Mutating a minibinder against a YdhG-like protein

The target is a YdhG-like domain-containing protein from Actinomycetota: MPMPRRSSVDDYFDRLEEHQRPHLEQLRTLSREVAPEAREELKYNLPTYLADDGTHLWMLQNFKRHCSLRFSTEFFATQRDRVTEARFDSGAGFVKLPYDIDLPVDLLTSLMRARLGDVGAGTG

The starting binder has 82 residues: MSEEERRLIRDYDFDIDGFDVSDMLEEVDEDSVEDIEEFVTLLIKYLEEDEEYRRNNPDKYRRTLRQLRELRRRLRALRRRQ

Structure prediction before any mutation:
Amino acid sequence: MPMPRRSSVDDYFDRLEEHQRPHLEQLRTLSREVAPEAREELKYNLPTYLADDGTHLWMLQNFKRHCSLRFSTEFFATQRDRVTEARFDSGAGFVKLPYDIDLPVDLLTSLMRARLGDVGAGTG
Amino acid sequence: MSEEERRLIRDYDFDIDGFDVSDMLEEVDEDSVEDIEEFVTLLIKYLEEDEEYRRNNPDKYRRTLRQLRELRRRLRALRRRQ
């Protein structure tokens, strides 16, 4: 089944399957709380958070049984041990968040804040 | 994902608007491979329709499109083995 084209970030969230909705909505709320100045845009059919200068902060992506919070790989390399210590799977630039496990809000908040600090220091 | 598949991923060196698309292949498993193939199919369609990008970046356009189509072939092969 082809992935539908979305017309906006709101449309992305409206189209979520019901089992995906709690995690993705929680990630959106957290993104807005941690980065109220960030632009929320649809990039490549996915919700993306951008700094004032257009630097990509993070991206959200839904899959069948998990969602992902995705950062640049260079930034995420400095944070990967924290994710492993919290017992979540990760790749080079993302944290894997199964829908049947409560979101690790403190971990995610600290990752988002670390990314904001990284971008604010003039590194991206 | 197997070590052999990880080595194949390292052969892809492309970025689209500051995102390393090849990182997505580390997320491929039985539960995600269909979604990732559908996403790659959509990226190909977006790129094919972006006349401004093609005019301004003709070499990068051709390389990226070739890489995405190869990636889609490999994802389809992985689904068939699943």

The site spans target strands bearing Met59, Gln61, Arg70 and Phe94, loops around Tyr44, Phe63 and Ala92, and the N-terminal tail. All structures and binding effects here are computed, not measured. Each candidate is compared with its parent, the best design so far, and mutations always refer to the binder.

1. What does p.Asp23Arg+p.Asp35Glu do? It comes out far behind in the prediction, with no reliable pose. In the parent, Asp23 on helix 2 pairs with target Arg70 and hydrogen-bonds to the backbone of Ala92 and Gly93, while loop residue Asp35 touches target Phe63 and Lys64. Placing arginine against arginine is the likelier problem, but the mutations are not separated.

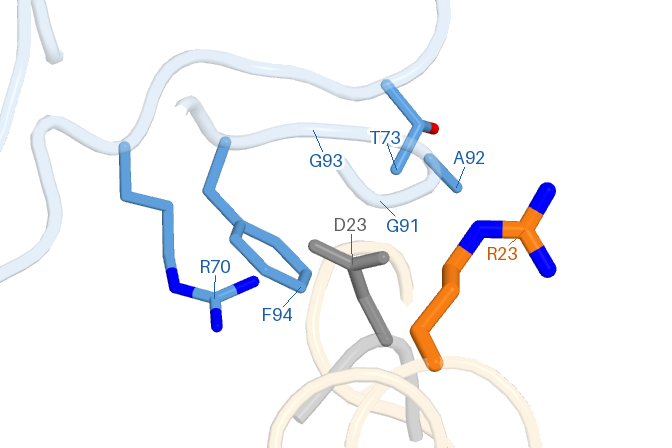
p.Asp23Arg near target Arg70, Ala92 and Gly93, with the old side chain gray, the new one orange and target residues blue. Dashes in these pictures mark polar contacts in a single prediction; the text follows the consensus of the predictions, so the two can differ.

2. How does p.Glu27Tyr fare? The prediction puts it behind, and its placement is uncertain. Glu27, on helix 2, forms a salt bridge with target Arg70 and hydrogen bonds with His66 and Ser68. A bulky, neutral ring probably cannot serve all three partners.

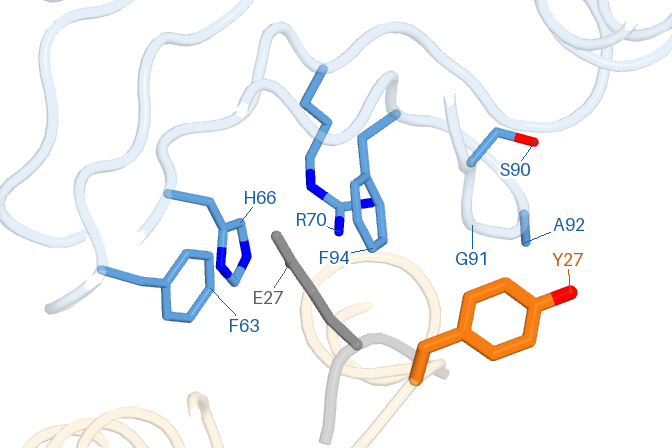
p.Glu27Tyr with target Phe63, His66, Arg70 and Phe94.

3. What follows from p.Ile36Thr+p.Leu43Glu? The candidate falls far behind in the prediction and finds no dependable pose. These helix 3 residues originally rest against target Phe63 and Tyr44, respectively. Polar replacements presumably cover aromatic rings poorly, though either mutation could be responsible.

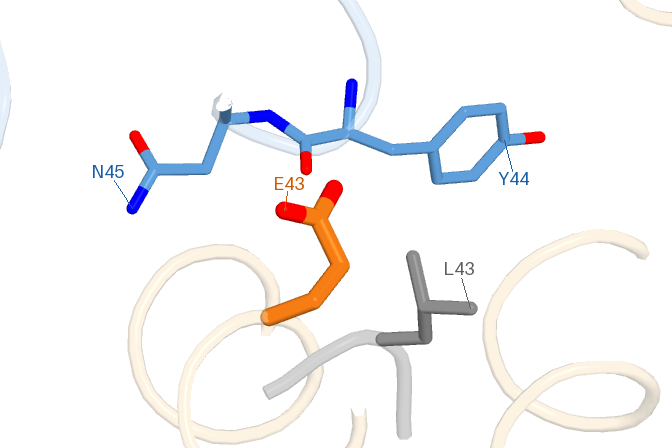
p.Leu43Glu with target Tyr44 and Asn45.

4. What is the effect of p.Met24Trp? It comes out ahead in the prediction and becomes the parent. Met24, on helix 2, only grazes target Gln61 and Arg70. Tryptophan lies against both and Met59, and hydrogen-bonds to Gln61. The broad indole seems to fill unused space, outweighing a lost salt bridge from binder Glu34 to target Lys64.

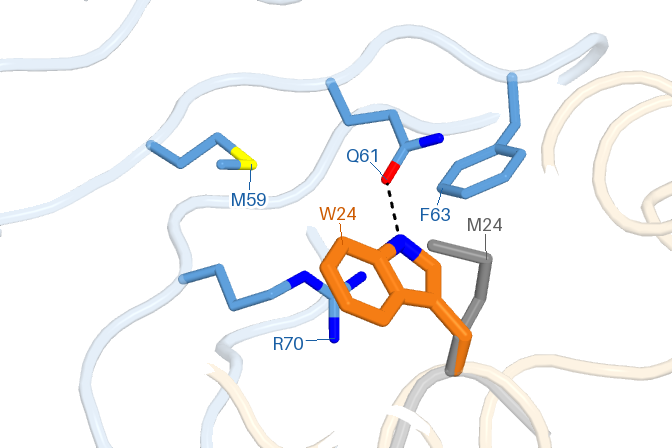
p.Met24Trp with target Met59, Gln61 and Arg70.

5. Where does p.Glu27Lys land? Far behind the parent in the prediction, without a trustworthy pose. Lysine removes the carboxylate that engages target His66, Ser68 and Arg70, and would repel that arginine. Together with the tyrosine result, this suggests that the position needs its acid.

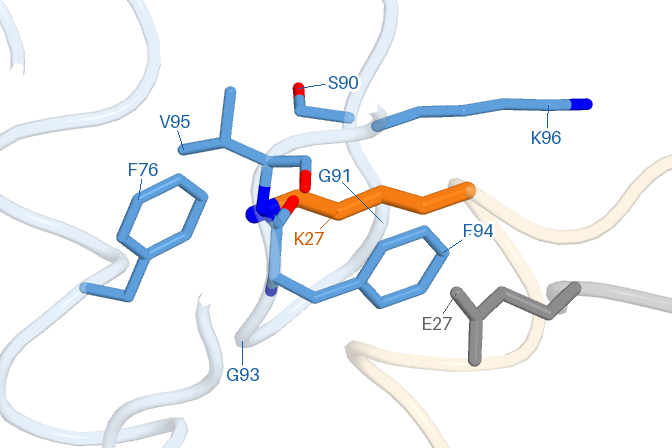
p.Glu27Lys laid onto the parent's pose, with target Gly93, Phe94 and Lys96.

6. How does p.Glu26Gln+p.Glu38Phe compare? It trails in the prediction. On helix 2, Glu26 touches target Gly91 and Phe94 and bonds to the Ala92 backbone, whereas glutamine keeps no stable contact. On helix 3, Phe38 rests on target Pro2 and Met3 but gives up glutamate's hydrogen bond to the Met1 backbone. Either loss could matter.

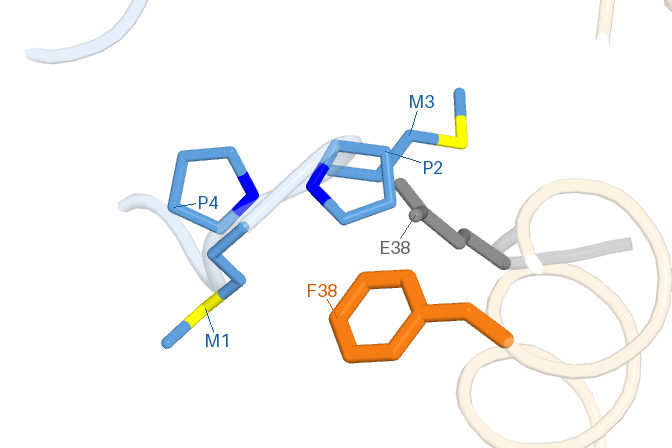
p.Glu38Phe with target Met1, Pro2 and Met3.

7. What happens with p.Glu34Trp? It comes out far ahead in the prediction and is carried forward. Glu34, in a loop, hardly reaches target Met1, but tryptophan settles against Pro2 and Met3, nonpolar partners suited to its ring. The binder also shifts: Asp17 and Gly18 gain hydrogen bonds to target His56 and Thr73, while Glu26 loses its hold on target Ala92 and Phe94, and Asp29 its bridge to target Lys96. The gain may reflect both ring packing and repositioning.

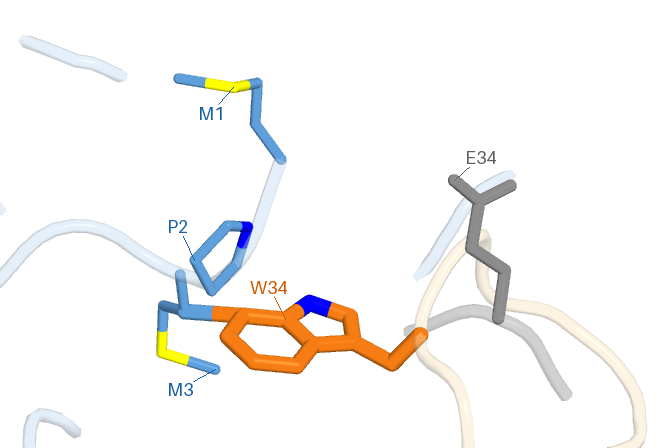
p.Glu34Trp with target Met1, Pro2 and Met3.

8. What does p.Leu47Phe+p.Glu52Asp change? The prediction has it level, so the parent stays. Leu47, on helix 3, sits against target Tyr44, which phenylalanine merely brushes. On helix 4, Asp52 loses glutamate's salt bridges to target Arg39 and Lys43, but also its unfavorable closeness to Glu41. New contacts from binder Phe19 and Val33 may offset the losses.

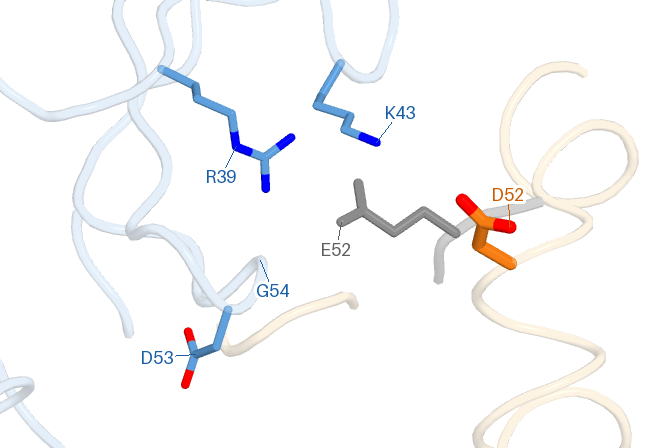
p.Glu52Asp with target Arg39 and Lys43.

9. How does p.Lys45Glu perform? It ties in the prediction and is not kept. On helix 3, a like-charge approach to target Arg5 becomes a salt bridge, while binder Glu52 loses its bridge to target Arg39. The changes may cancel, or this charge pair may contribute little.

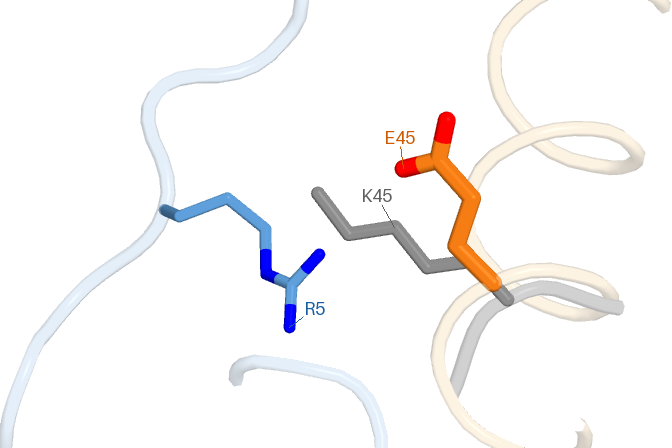
p.Lys45Glu with target Arg5.

10. What comes of p.Asp20Leu? The prediction leaves it far behind. Loop residue Asp20 only skims target Arg70 and Thr73, and leucine skims Thr73 alone, so direct contacts explain little. Binder Asp23, Val28 and Asp31 each lose a contact. Perhaps the aspartate shapes the entry into helix 2 or offers longer-range attraction to Arg70.

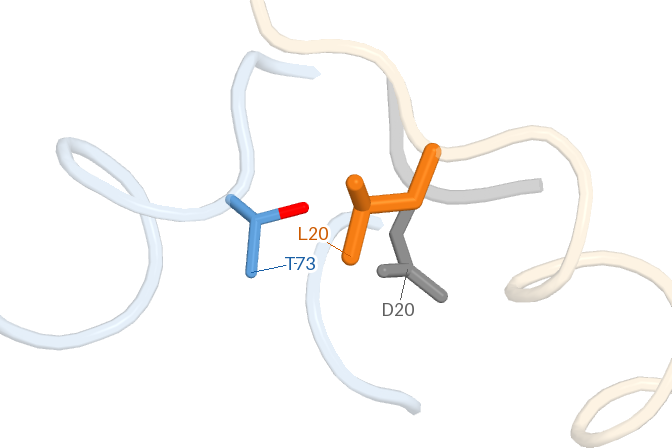
p.Asp20Leu with target Thr73.

11. And p.Asp23Ala+p.Tyr46Leu? This pair finishes far behind in the prediction, with no convincing pose. Alanine cannot reproduce Asp23's bonds to target Arg70 and the Ala92–Gly93 backbone. Leucine removes a helix 3 ring that lies against target Arg5, Tyr44 and Asn45. Both losses are plausible causes.

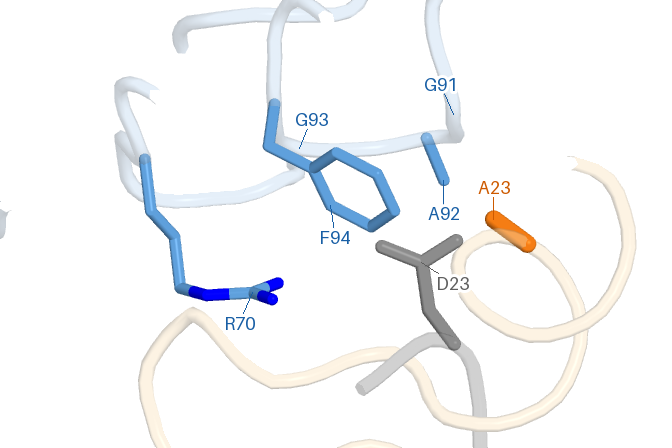
p.Asp23Ala with target Arg70, Ala92, Gly93 and Phe94.

12. What results from p.Phe14Tyr+p.Leu42Ile? It moves ahead in the prediction and replaces the parent. Loop position 14 makes no lasting target contact with either ring, and position 42 on helix 3 touches target Met3 with either side chain. Elsewhere, binder Asp17 gains a bond to the target His56 backbone, and Phe19 reaches target Trp58 and Ser72. The benefit looks indirect and cannot be assigned to one mutation.

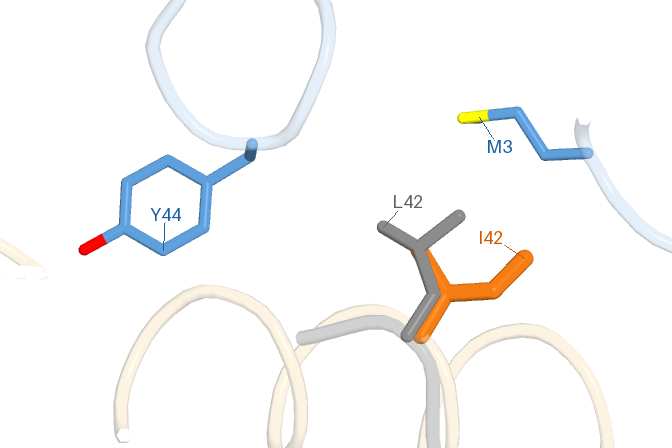
p.Leu42Ile with target Met3 and Tyr44.

13. How does p.Glu38Leu+p.Phe39Met turn out? It drops far behind in the prediction. Both helix 3 residues have only faint target contacts in this parent. Leu38 now meets target Asn45, and Met39 meets target Tyr44 and Leu46. However, the pose shifts, breaking hydrogen bonds from binder Asp17 to the target His56 backbone and from Trp24 to target Gln61. The new packing apparently comes at the expense of the wider fit.

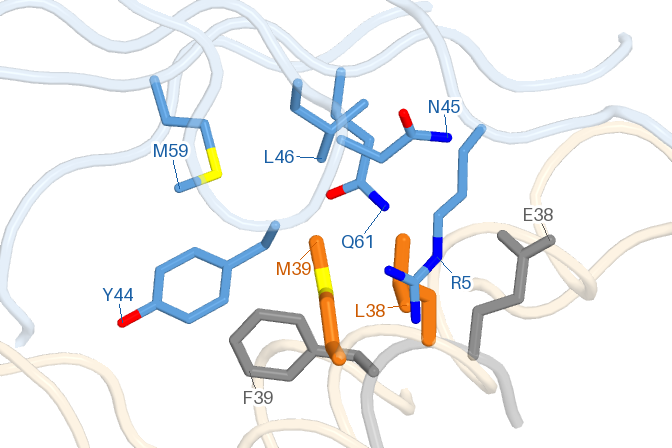
p.Glu38Leu+p.Phe39Met, the old binder laid onto the new pose, with target Tyr44, Asn45 and Leu46.

14. What about p.Phe39Leu alone? It comes out far behind in the prediction. Phe39 lightly touches target Met3 and Gln61, while leucine holds no contact. Binder Trp24 also leaves target Met59, and Asp31 loses its bond to the target His66 backbone. The ring may brace the binder's interface residues, which would fit the methionine candidate too.

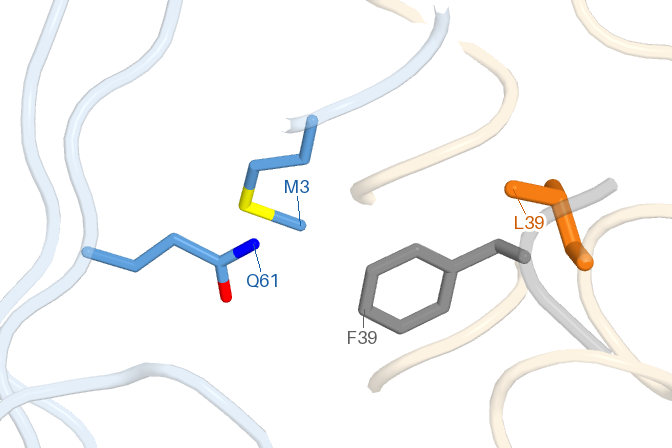
p.Phe39Leu with target Met3 and Gln61.

15. What does p.Tyr46Asp bring? The candidate ends far behind in the prediction. Tyrosine covers target Arg5, Tyr44 and Asn45, whereas aspartate scarcely reaches Tyr44. The binder shifts, and its Asp17, Trp24 and Glu30 lose contacts. Despite the nearby arginine, a broad ring seems more useful here than negative charge, consistent with the earlier candidate carrying Leu46.

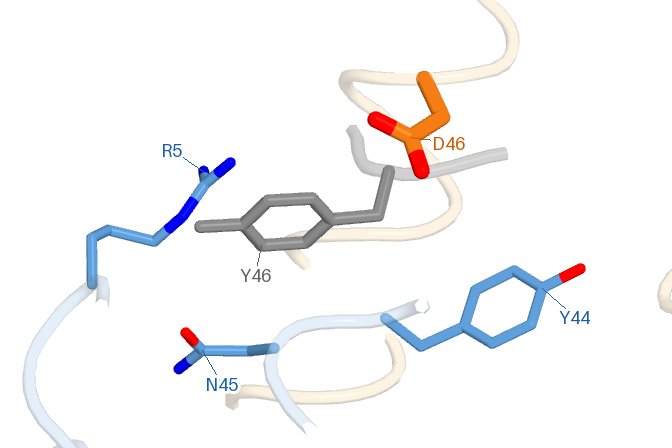
p.Tyr46Asp with target Arg5, Tyr44 and Asn45.

16. How does p.Glu52Asp do by itself? It draws level in the prediction, and the parent remains. This time the shorter acid keeps both bridges to target Arg39 and Lys43, stays near Glu41, and adds contacts with target Leu50 and Gly54. With candidate 8, this suggests that side-chain length matters little here.

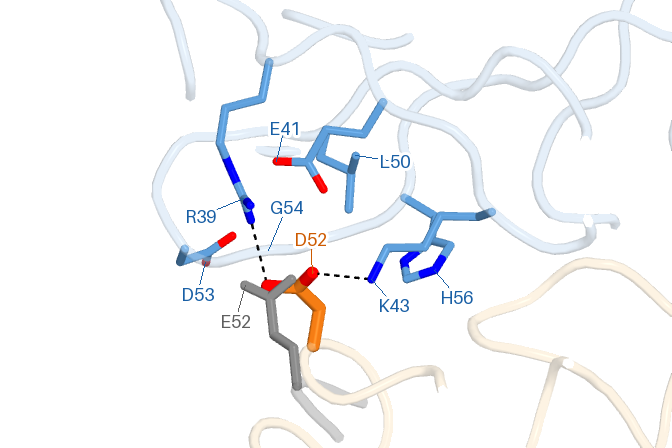
p.Glu52Asp with target Arg39, Glu41 and Lys43.

The best design carries p.Phe14Tyr+p.Met24Trp+p.Glu34Trp+p.Leu42Ile and comes out far ahead of the start in the prediction, with a confidently modelled interface.

Its sequence is: MSEEERRLIRDYDYDIDGFDVSDWLEEVDEDSVWDIEEFVTILIKYLEEDEEYRRNNPDKYRRTLRQLRELRRRLRALRRRQ

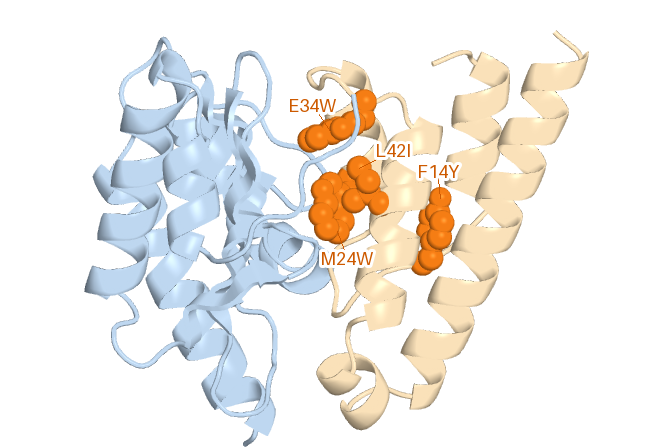
The final complex, target pale blue and binder pale orange, with side chains that differ from the start as orange spheres.

The predictions favor a binder that offers acids around target Arg70 and large rings to the neighboring surfaces. Glu27 has direct support, while Asp23 is changed only in paired mutations. Trp24 suits target Met59 and Gln61, Trp34 the N-terminal tail, and Tyr46 the patch formed by target Arg5, Tyr44 and Asn45. Binder Phe19 and Asp31 also make extensive modelled contacts, around target Met59 and Phe63–His66 respectively, but are untested.

The predictions also favor keeping Asp20 and Phe39 despite their sparse contacts, and taking Tyr14 and Ile42 together. Reversing the charge at binder position 45 or shortening the acid at 52 makes little computed difference. The changes to avoid are positive charge facing target Arg70, smaller side chains at binder positions 39 and 46, and probably polar replacements for the pair Ile36 and Leu43.